# Designing a minibinder against a yeast cysteine dioxygenase

How does a small helical protein grip a surface that mixes aromatic rings with charges of both signs? This site on a Saccharomycetales cysteine dioxygenase poses that problem across its strands and loops. Nonpolar side chains must fit against the rings, while charged groups need a partner or access to water.

Target sequence: MATKSHQRPKSISTFQDLIDSIRKHLGTPRQLESNEIDHVYLQEILKEYHSNEKEWEKYALSDPSKSYSRNGVENISCNANVLILVWQPGKSSFIHDHANAHCVMKILKGSLTEKLYKVQPLEEDENNLECFKETILHTNQVAYINDSIGLHKMVNADPNEIAVSLHLYTPPYAHLHGCSFYEEKNGKRHHVLMSKLYSWKGKKIIGINDSRVG

Starting binder, 68 residues: SLAEEAKAAVKKKMPELYDQFEVIIDDAIDRLEELGNKRLLRKIKRMAESGSSKLLDYVVYVFNRYSN

The predicted pose of the binder on its target:
């Protein structure tokens, strides 16, 4: 029965300890909503893990033909998805929301820049997107976002090195229902169904028949 | 291949859009190639070559319909 928790973070020395701690709090078969999830506690347990590449490298499959790869690590019952993303040098995500869910992100290798945006309607299909905060996140740092904070874009600004990040999405609303992506020039909003992964538990997904992992 | 031609057309004609949405664009095009849907691949290529303002709407439609 995952609930709001006031417990102190347990000792987390390995990547598996981190996954086990997330499962302990979110692994109930009961469907949790965003307001039932203690995202502050989840941030604390992610911060306690000290990144050791040997422990997660099997999940971090790189796709050099694309800006980043989305690698599935674990589904925590119906309540959370854990992904590892591998970012090519100089590449970025789109500006997007999080479908009213929590996103807790930890940098496992390298650095990522998070740009936060707020949206203001301009015309029927256009929006003004204002970047109001920019944060450079280094290895082991944790960031949190939900839609009340804003939209974000993640950038690997290093021209030579990949970056790797762990993403905890809870509840998995974006996986189930999609989320919004925004064009940078005119702020035009697109609804996108993001269920496809590059790999699942360290194995590259090949072809349409493998797309249902997670 | 026709898929590579379509990607090249988007990248050449709309480089900023391609950089922003590369993951969605490439995945949609790759999926159409896996399905053997040459008609839709040619349509995307033609829209890119003409600089159509509707290209991203169409690519997102393809992504949502065929990549999930």
């Amino acid at each position: 029965m995952a609930t709001k928790s006031h417990q102190r973070p347990k000792s987390i020395s390995t990547f598996q300890d981190l996954i086990d701690s997330i499962r302990k709090h979110l692994g109930t078969p009961r469907q949790l909503e965003s307001n039932e999830i203690d995202h502050v506690y989840l941030q604390e347990i992610l911060k306690e893990y000290h990144s050791n590449e040997k422990e997660w490298e099997k999940y971090a499959l790189s796709d050099p033909s694309k800006s980043y790869s989305r690698n599935g690590v674990e589904n925590i019952s119906c309540n959370a998805n854990v992904l590892i993303l591998v970012w090519q040098p100089g590449k970025s995500s789109f500006i997007h929301d999080h479908a009213n869910a929590h996103c807790v992100m930890k940098i496992l290798k390298g650095s990522l820049t998070e740009k936060l945006y707020k949206v203001q309607p301009l015309e029927e299909d256009e929006n003004n997107l204002e970047c109001f905060k920019e944060t450079i996140l280094h290895t082991n740092q944790v960031a949190y976002i939900n839609d009340s904070i804003g939209l974000h874009k993640m950038v690997n600004a290093d021209p030579n090195e990949i970056a790797v990040s762990l993403h905890l999405y809870t509840p998995p609303y974006a996986h189930l229902h999609g989320c919004s992506f925004y064009e940078e020039k005119n702020g035009k909003r697109h609804h996108v169904l993001m269920s496809k992964l590059y790999s699942w538990k360290g194995k590259k997904i090949i072809g349409i028949n493998d797309s249902r992992v997670g | 291949s026709l898929a590579e031609e379509a990607k090249a057309a988007v990248k050449k004609k709309m480089p900023e859009l391609y950089d922003q949405f590369e993951v969605i664009i490439d995945d949609a095009i790759d999926r159409l190639e896996e399905l053997g849907n040459k008609r839709l691949l040619r349509k995307i290529k033609r829209m890119a070559e003409s600089g159509s303002s509707k290209l991203l709407d169409y690519v997102v439609y393809v992504f949502n319909r065929y990549s999930n």

All structures and outcomes here are computed, so they describe a model's expectation of binding and were never measured. The binder meets the target mainly through helices 2 and 4. Every change is to the binder, and each design is compared with the parent sequence, the best one so far.

## Helix 2 and the target's loops

Problem: What do Q20E/V23I, both on helix 2, do to the starting binder?

Solution: The design is predicted to bind better and becomes the parent sequence. Val23 rested against target Tyr68, and the larger Ile23 also reaches Lys66, Ser67 and Phe94. Glu20 keeps glutamine's hydrogen bond to the backbone of target Glu184, despite their like charges. Broader nonpolar contact is a plausible cause, though neither change is tested alone.

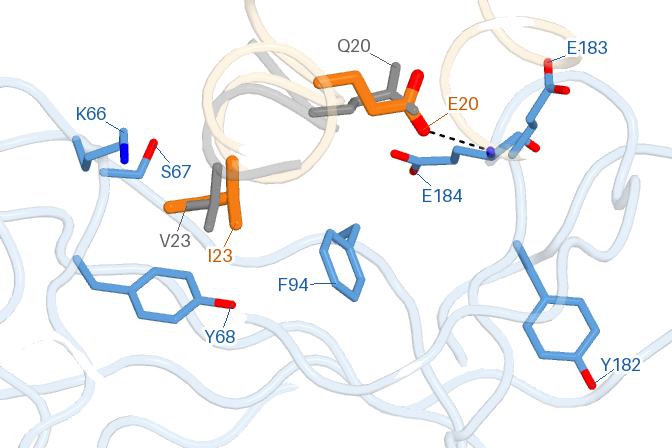
Q20E/V23I near target Tyr68, Phe94 and Glu184, with old side chains gray, new ones orange and target residues blue. Here and below, any dashes link polar atoms that lie close in one sampled model; the discussion ignores those that don't recur across predictions.

Problem: How does E22W, an aromatic ring in place of an acid, compare?

Solution: Predicted binding is about the same, and the parent sequence stays. Glu22 made a hydrogen bond to target Ser67 and a salt bridge to Lys91, whereas tryptophan lies against Lys66, Ser67 and Tyr68. Binder Asp19 takes over Lys91, and Asp26 replaces Asp27 and Asp30 at Lys66. Gains and losses seem to cancel.

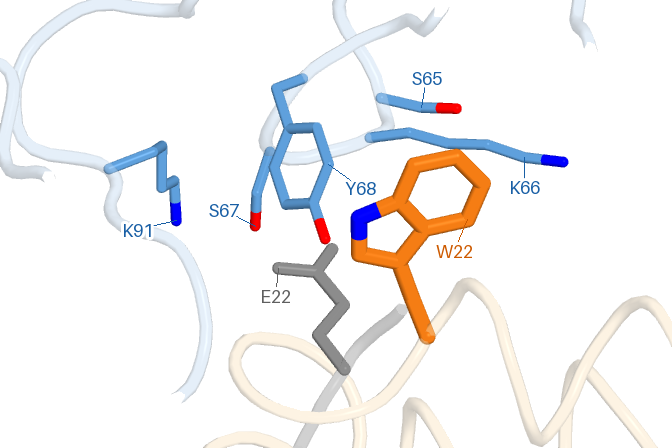
E22W beside target Lys66, Ser67, Tyr68 and Lys91.

Problem: What follows from E20F/E34D, toward opposite ends of helix 2?

Solution: By the model, this design is less likely to bind. Phe20 touches target Glu184 but cannot hydrogen-bond to its backbone. The shorter Asp34 gives up a salt bridge to target Lys196 and contacts Ile208 instead. Either lost polar link could be responsible.

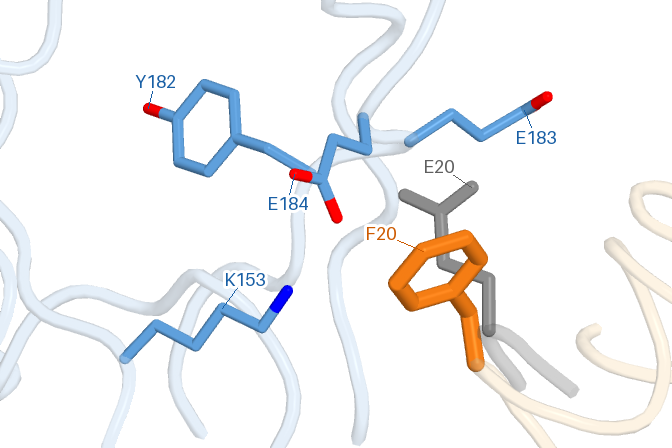
E20F beside target Tyr182, Glu183 and Glu184.

## The two helices along the target's strands

Problem: How does the binder fare with V60Q/N68Y, in helix 4 and the tail?

Solution: It is predicted to bind far worse. In the parent sequence, Val60 sits against target Phe181 and His190, while binder Asn68 only grazes target Leu193. The model cannot place the new design reliably. A longer, polar glutamine may suit that ring-lined spot poorly, but the tyrosine could also contribute.

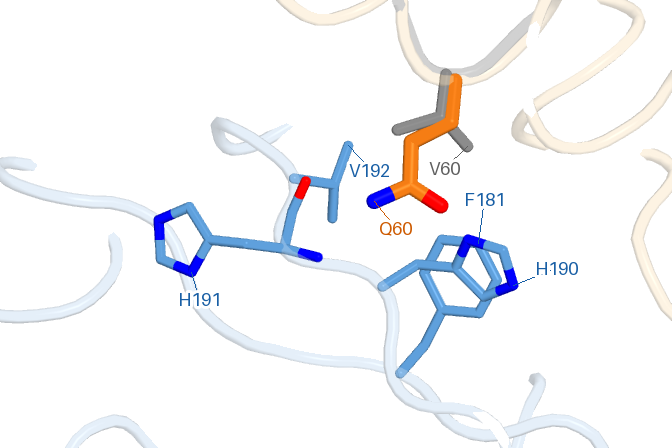
V60Q laid onto the parent's pose, near target Phe181, His190 and Val192.

Problem: What is expected of F21Y/L56F, one change on each contact helix?

Solution: The model rates binding as less likely. Tyr21 retains contact with target Phe94 and Phe181, trading Glu183 for a hydrogen bond to the Tyr182 backbone. Phe56 meets the same target residues as leucine: Phe181, Glu183 and His190. However, binder Glu22 and Asp30 lose their salt bridges, so added bulk at either position may unsettle helix 2.

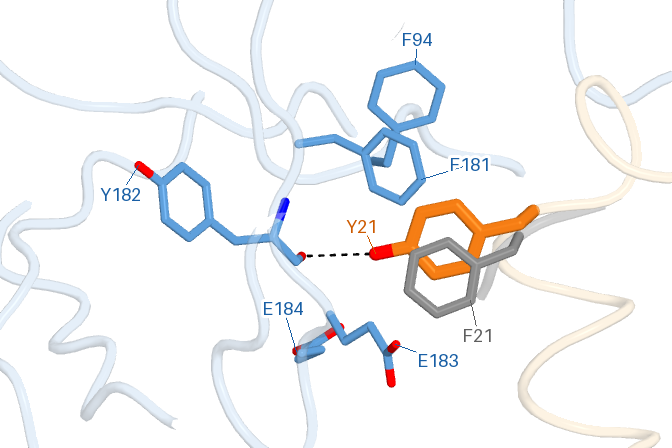
F21Y among target Phe94, Phe181, Tyr182 and Glu183.

Problem: E20D/D27E shortens one acid on helix 2 and lengthens another. What results?

Solution: Predicted binding is worse. Asp20 loses the hydrogen bond to the target's Glu184 backbone and merely brushes Phe94. Glu27 still touches target Lys66, but without aspartate's salt bridge. Since the charges are unchanged, reach and geometry probably matter at one or both positions.

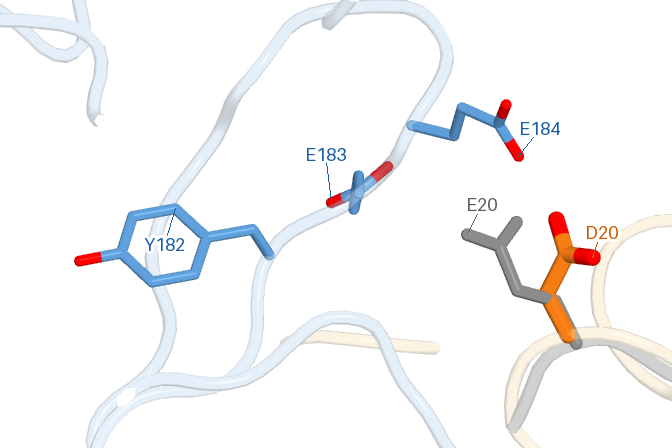
E20D near target Tyr182, Glu183 and Glu184.

Problem: What happens when V60Y/F63Y puts two tyrosines on helix 4?

Solution: The design is far less likely to bind, by the model. Val60 lay against target Phe181 and His190, and Phe63 against Val192 and Ser195. With the tyrosines, no dependable arrangement emerges. Crowding is a reasonable guess, although this pair cannot show which position is at fault.

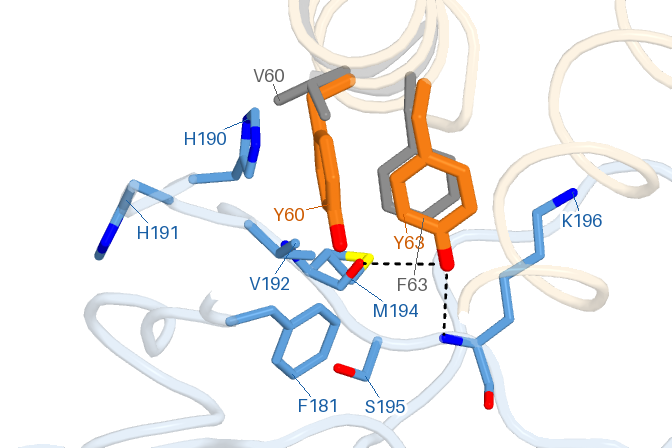
V60Y/F63Y near target Phe181, His190, Val192 and Met194.

Problem: How does V60F behave on its own?

Solution: It is predicted to bind far worse. Phenylalanine still meets target Phe181 and His190, but the binder shifts, pulling Ile23 away from target Lys66 and Leu35 from Ile208. Because this side chain is nonpolar, the likely trouble is size, which also fits the designs carrying glutamine or tyrosine here.

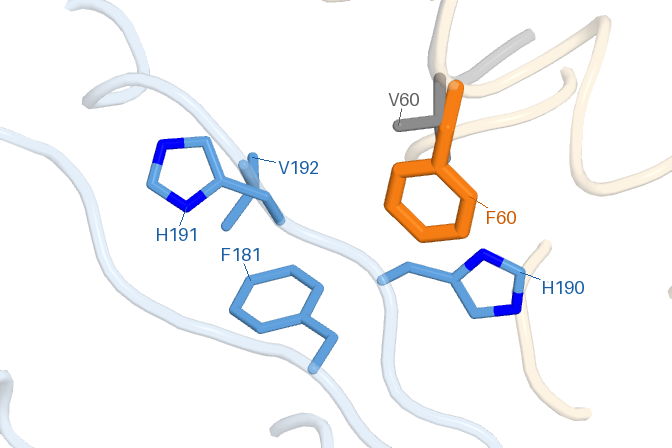
V60F beside target Phe181, His190 and Val192.

## Charged and polar edges

Problem: What is the effect of D30Q, an amide for an acid on helix 2?

Solution: Binding becomes far less likely, by the model. Asp30 formed a salt bridge with target Lys66, which neutral glutamine cannot do, and the binder's position is now uncertain. An acid appears important here, although the E22W design lost this bridge without penalty, perhaps because Asp26 stepped in.

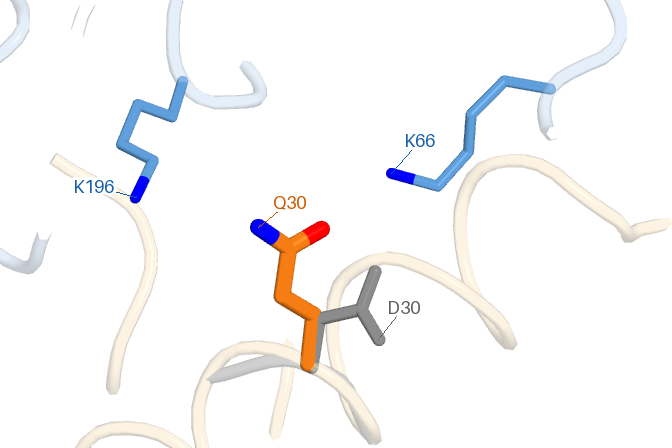
D30Q laid onto the parent's pose, near target Lys66 and Lys196.

Problem: What does reversing a charge with E22K do?

Solution: The design is predicted to bind worse. Lys22 exchanges glutamate's links to target Ser67 and Lys91 for a hydrogen bond to the Ser65 backbone. A positive charge is probably unwelcome near target Lys66 and Lys91.

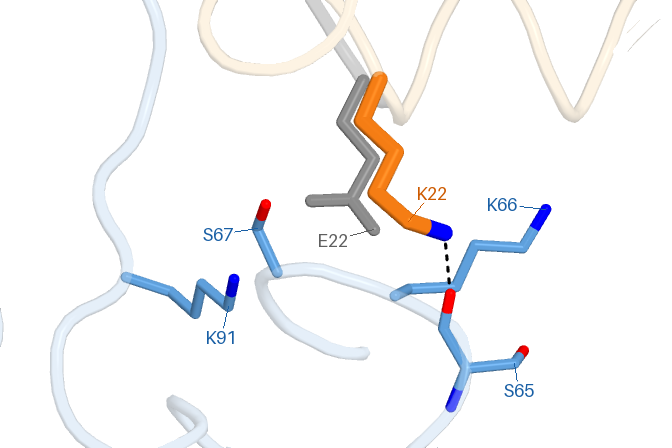
E22K among target Ser65, Lys66, Ser67 and Lys91.

Problem: How does E20I/L56K, which removes one charge and adds another, compare?

Solution: It is less likely to bind, by the model. Ile20 forfeits the hydrogen bond to target Glu184. Lys56 gains a salt bridge to target Glu183, but approaches the like-charged Lys188 and leaves Phe181. Binder Phe21 also loses Phe94, and Val60 loses Phe181. The new bridge apparently cannot offset these combined costs.

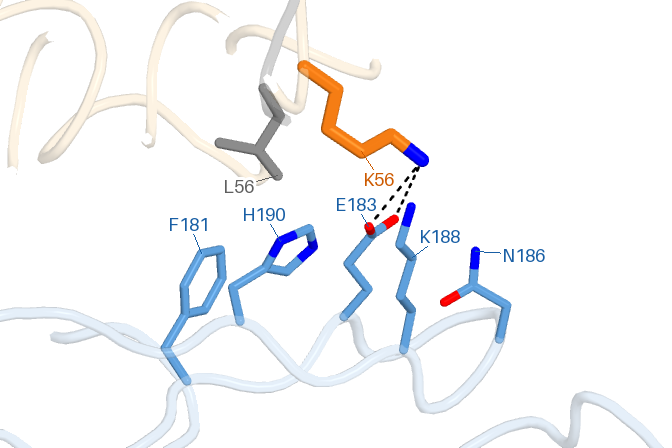
L56K near target Phe181, Glu183, Lys188 and His190.

Problem: What comes of shortening a helix 2 acid with E22D?

Solution: The model predicts better binding, and this becomes the parent sequence. Asp22 keeps the hydrogen bond to target Ser67 and drops the salt bridge to Lys91, so that bridge looks dispensable. A shorter, less flexible side chain may hold Ser67 more economically, but the contacts alone do not explain the gain.

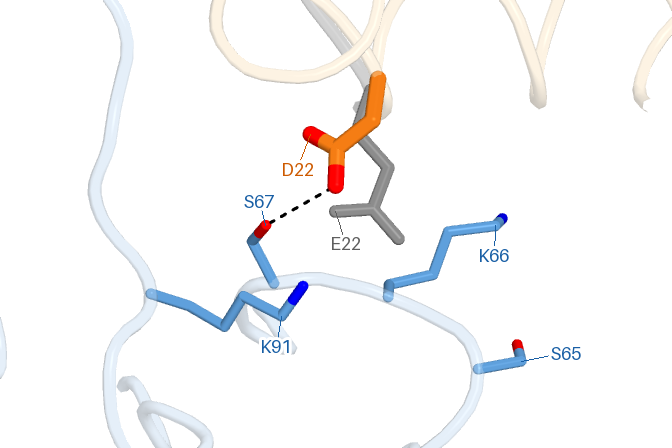
E22D beside target Lys66, Ser67 and Lys91.

## Side chains facing the aromatic patch

Problem: What do the conservative changes I23L/R31K on helix 2 produce?

Solution: Predicted binding is worse. Leu23 touches target Lys66, Ser67 and Tyr68, just as isoleucine does. Lys31 reaches target Ile208, where arginine had no lasting partner. These contacts offer no clear reason for the decline.

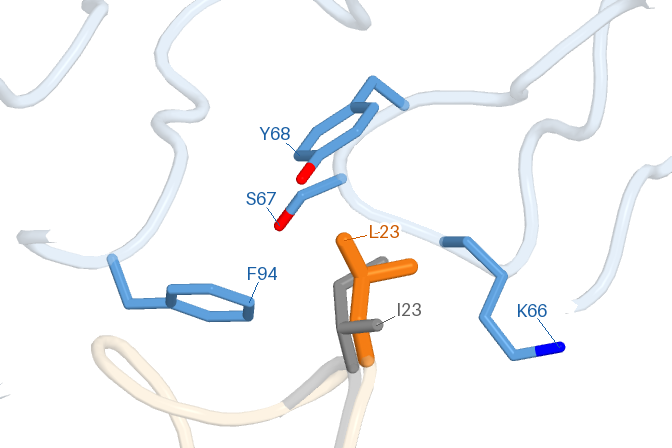
I23L beside target Lys66, Ser67, Tyr68 and Phe94.

Problem: How does L56T, a smaller and more polar residue on helix 4, fare?

Solution: This design is less likely to bind, by the model. Leucine spanned target Phe181, Glu183 and His190, but threonine reaches only His190. It is probably too short to cover the patch.

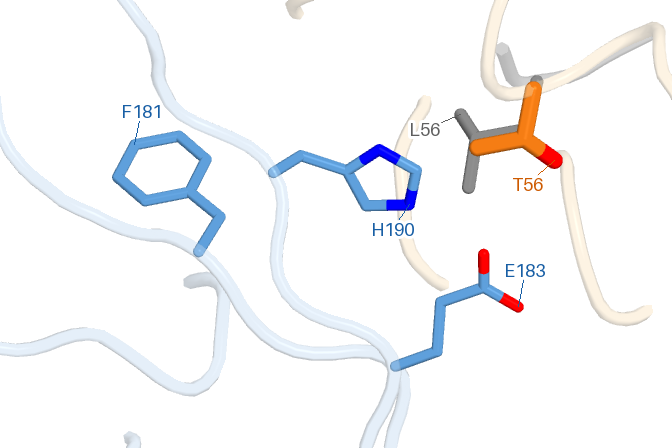
L56T near target Phe181, Glu183 and His190.

Problem: And what about L56Y at the same position?

Solution: It is predicted to bind far worse. Tyrosine likewise keeps only target His190, and binder Val60 loses Phe181. With threonine, and the paired designs carrying phenylalanine or lysine, this suggests that leucine's particular shape and nonpolar surface suit the spot.

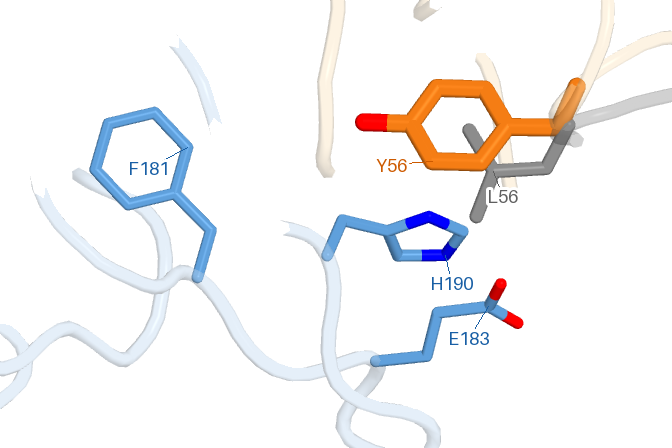
L56Y near target Phe181, Glu183 and His190.

Problem: What is the result of the neighbouring changes I23L/I24Y?

Solution: The model finds binding less likely. Leu23 lacks isoleucine's contact with target Ser67. Tyr24 keeps target Phe94 and Phe181 and extends to Val192, which binder Phe63 loses. The Asp27 salt bridge to target Lys66 also disappears. The ring may crowd its neighbours, but leucine could share the blame.

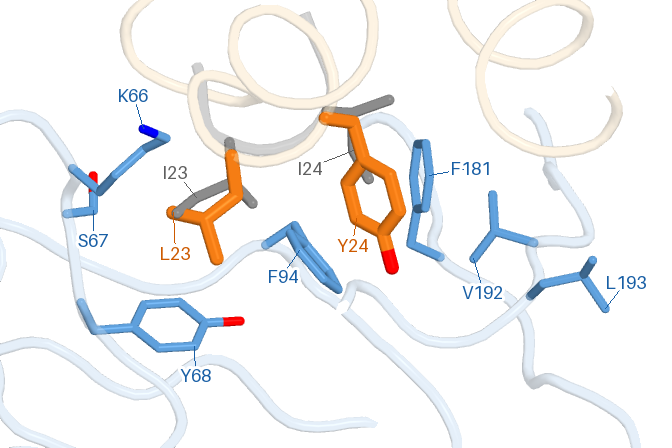
I23L/I24Y near target Tyr68, Phe94, Phe181 and Val192.

## The rim of the interface

Problem: How does D22S, a hydroxyl in place of a carboxylate, compare?

Solution: It is predicted to bind worse. Asp22 hydrogen-bonded to target Ser67, which the new serine scarcely reaches. Being small and polar seems insufficient: aspartate, glutamate and tryptophan all engage Ser67, while serine and lysine largely miss it.

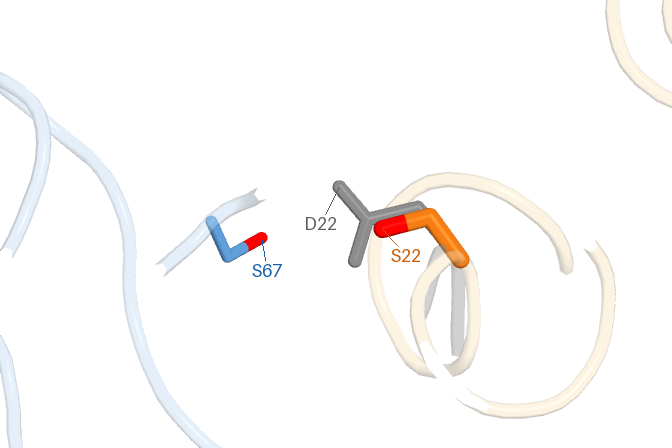
D22S beside target Ser67.

Problem: What does F63L do near the end of helix 4?

Solution: By the model, the design is more likely to bind, and it becomes the parent sequence. Phe63 lay against target Val192 and Met194, whereas leucine only skims Val192. Binder Asp27 gains contact with target Lys196. Removing the ring may let the helices settle more comfortably, though the contacts do not establish this.

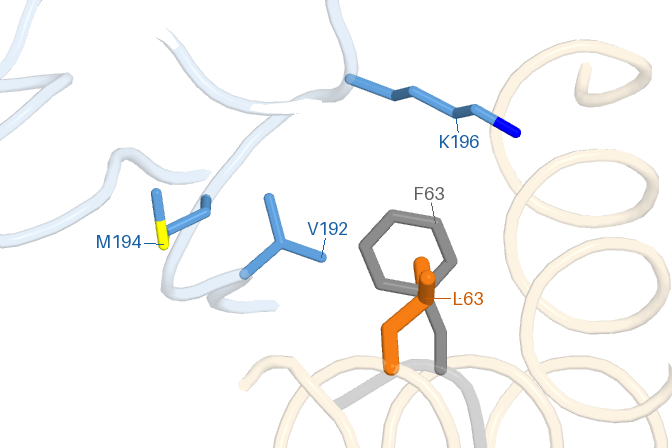
F63L near target Val192, Met194 and Lys196.

## What this target wants from a binder

The best design carries Q20E/E22D/V23I/F63L. It is predicted to bind far better than the starting binder, and the model is confident of its interface.

Final sequence: SLAEEAKAAVKKKMPELYDEFDIIIDDAIDRLEELGNKRLLRKIKRMAESGSSKLLDYVVYVLNRYSN

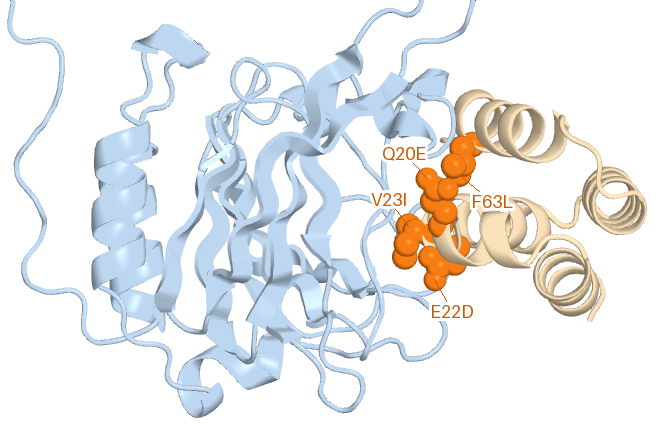
The final complex, with the target pale blue, the binder pale orange and side chains that differ from the start as orange spheres.

The predictions favor a closely fitted nonpolar centre. Binder Phe21, Ile23 and Ile24 gather around target Phe94, with Ile23 extending to Tyr68 and the other two to Phe181. On helix 4, a leucine at 56 and a compact valine at 60 cover target Phe181 and His190. At 63, leucine is preferred to phenylalanine.

Around this centre, the predictions favor acids of suitable length. Binder Glu20 reaches the target's Glu184 backbone, Asp22 holds Ser67, and Asp27 and Asp30 pair with Lys66. Binder Glu34 and Asp57 bridge to target Lys196 and Lys188, while Asn64 hydrogen-bonds to the backbone of His191 and Leu193, although these roles are not tested in isolation.

The changes to avoid, by the model, are extra bulk at 60, tyrosine or threonine at 56, a neutral amide at 30, and lysine or serine at 22. Throughout, the fit of a side chain appears to matter more than how much of the target it touches.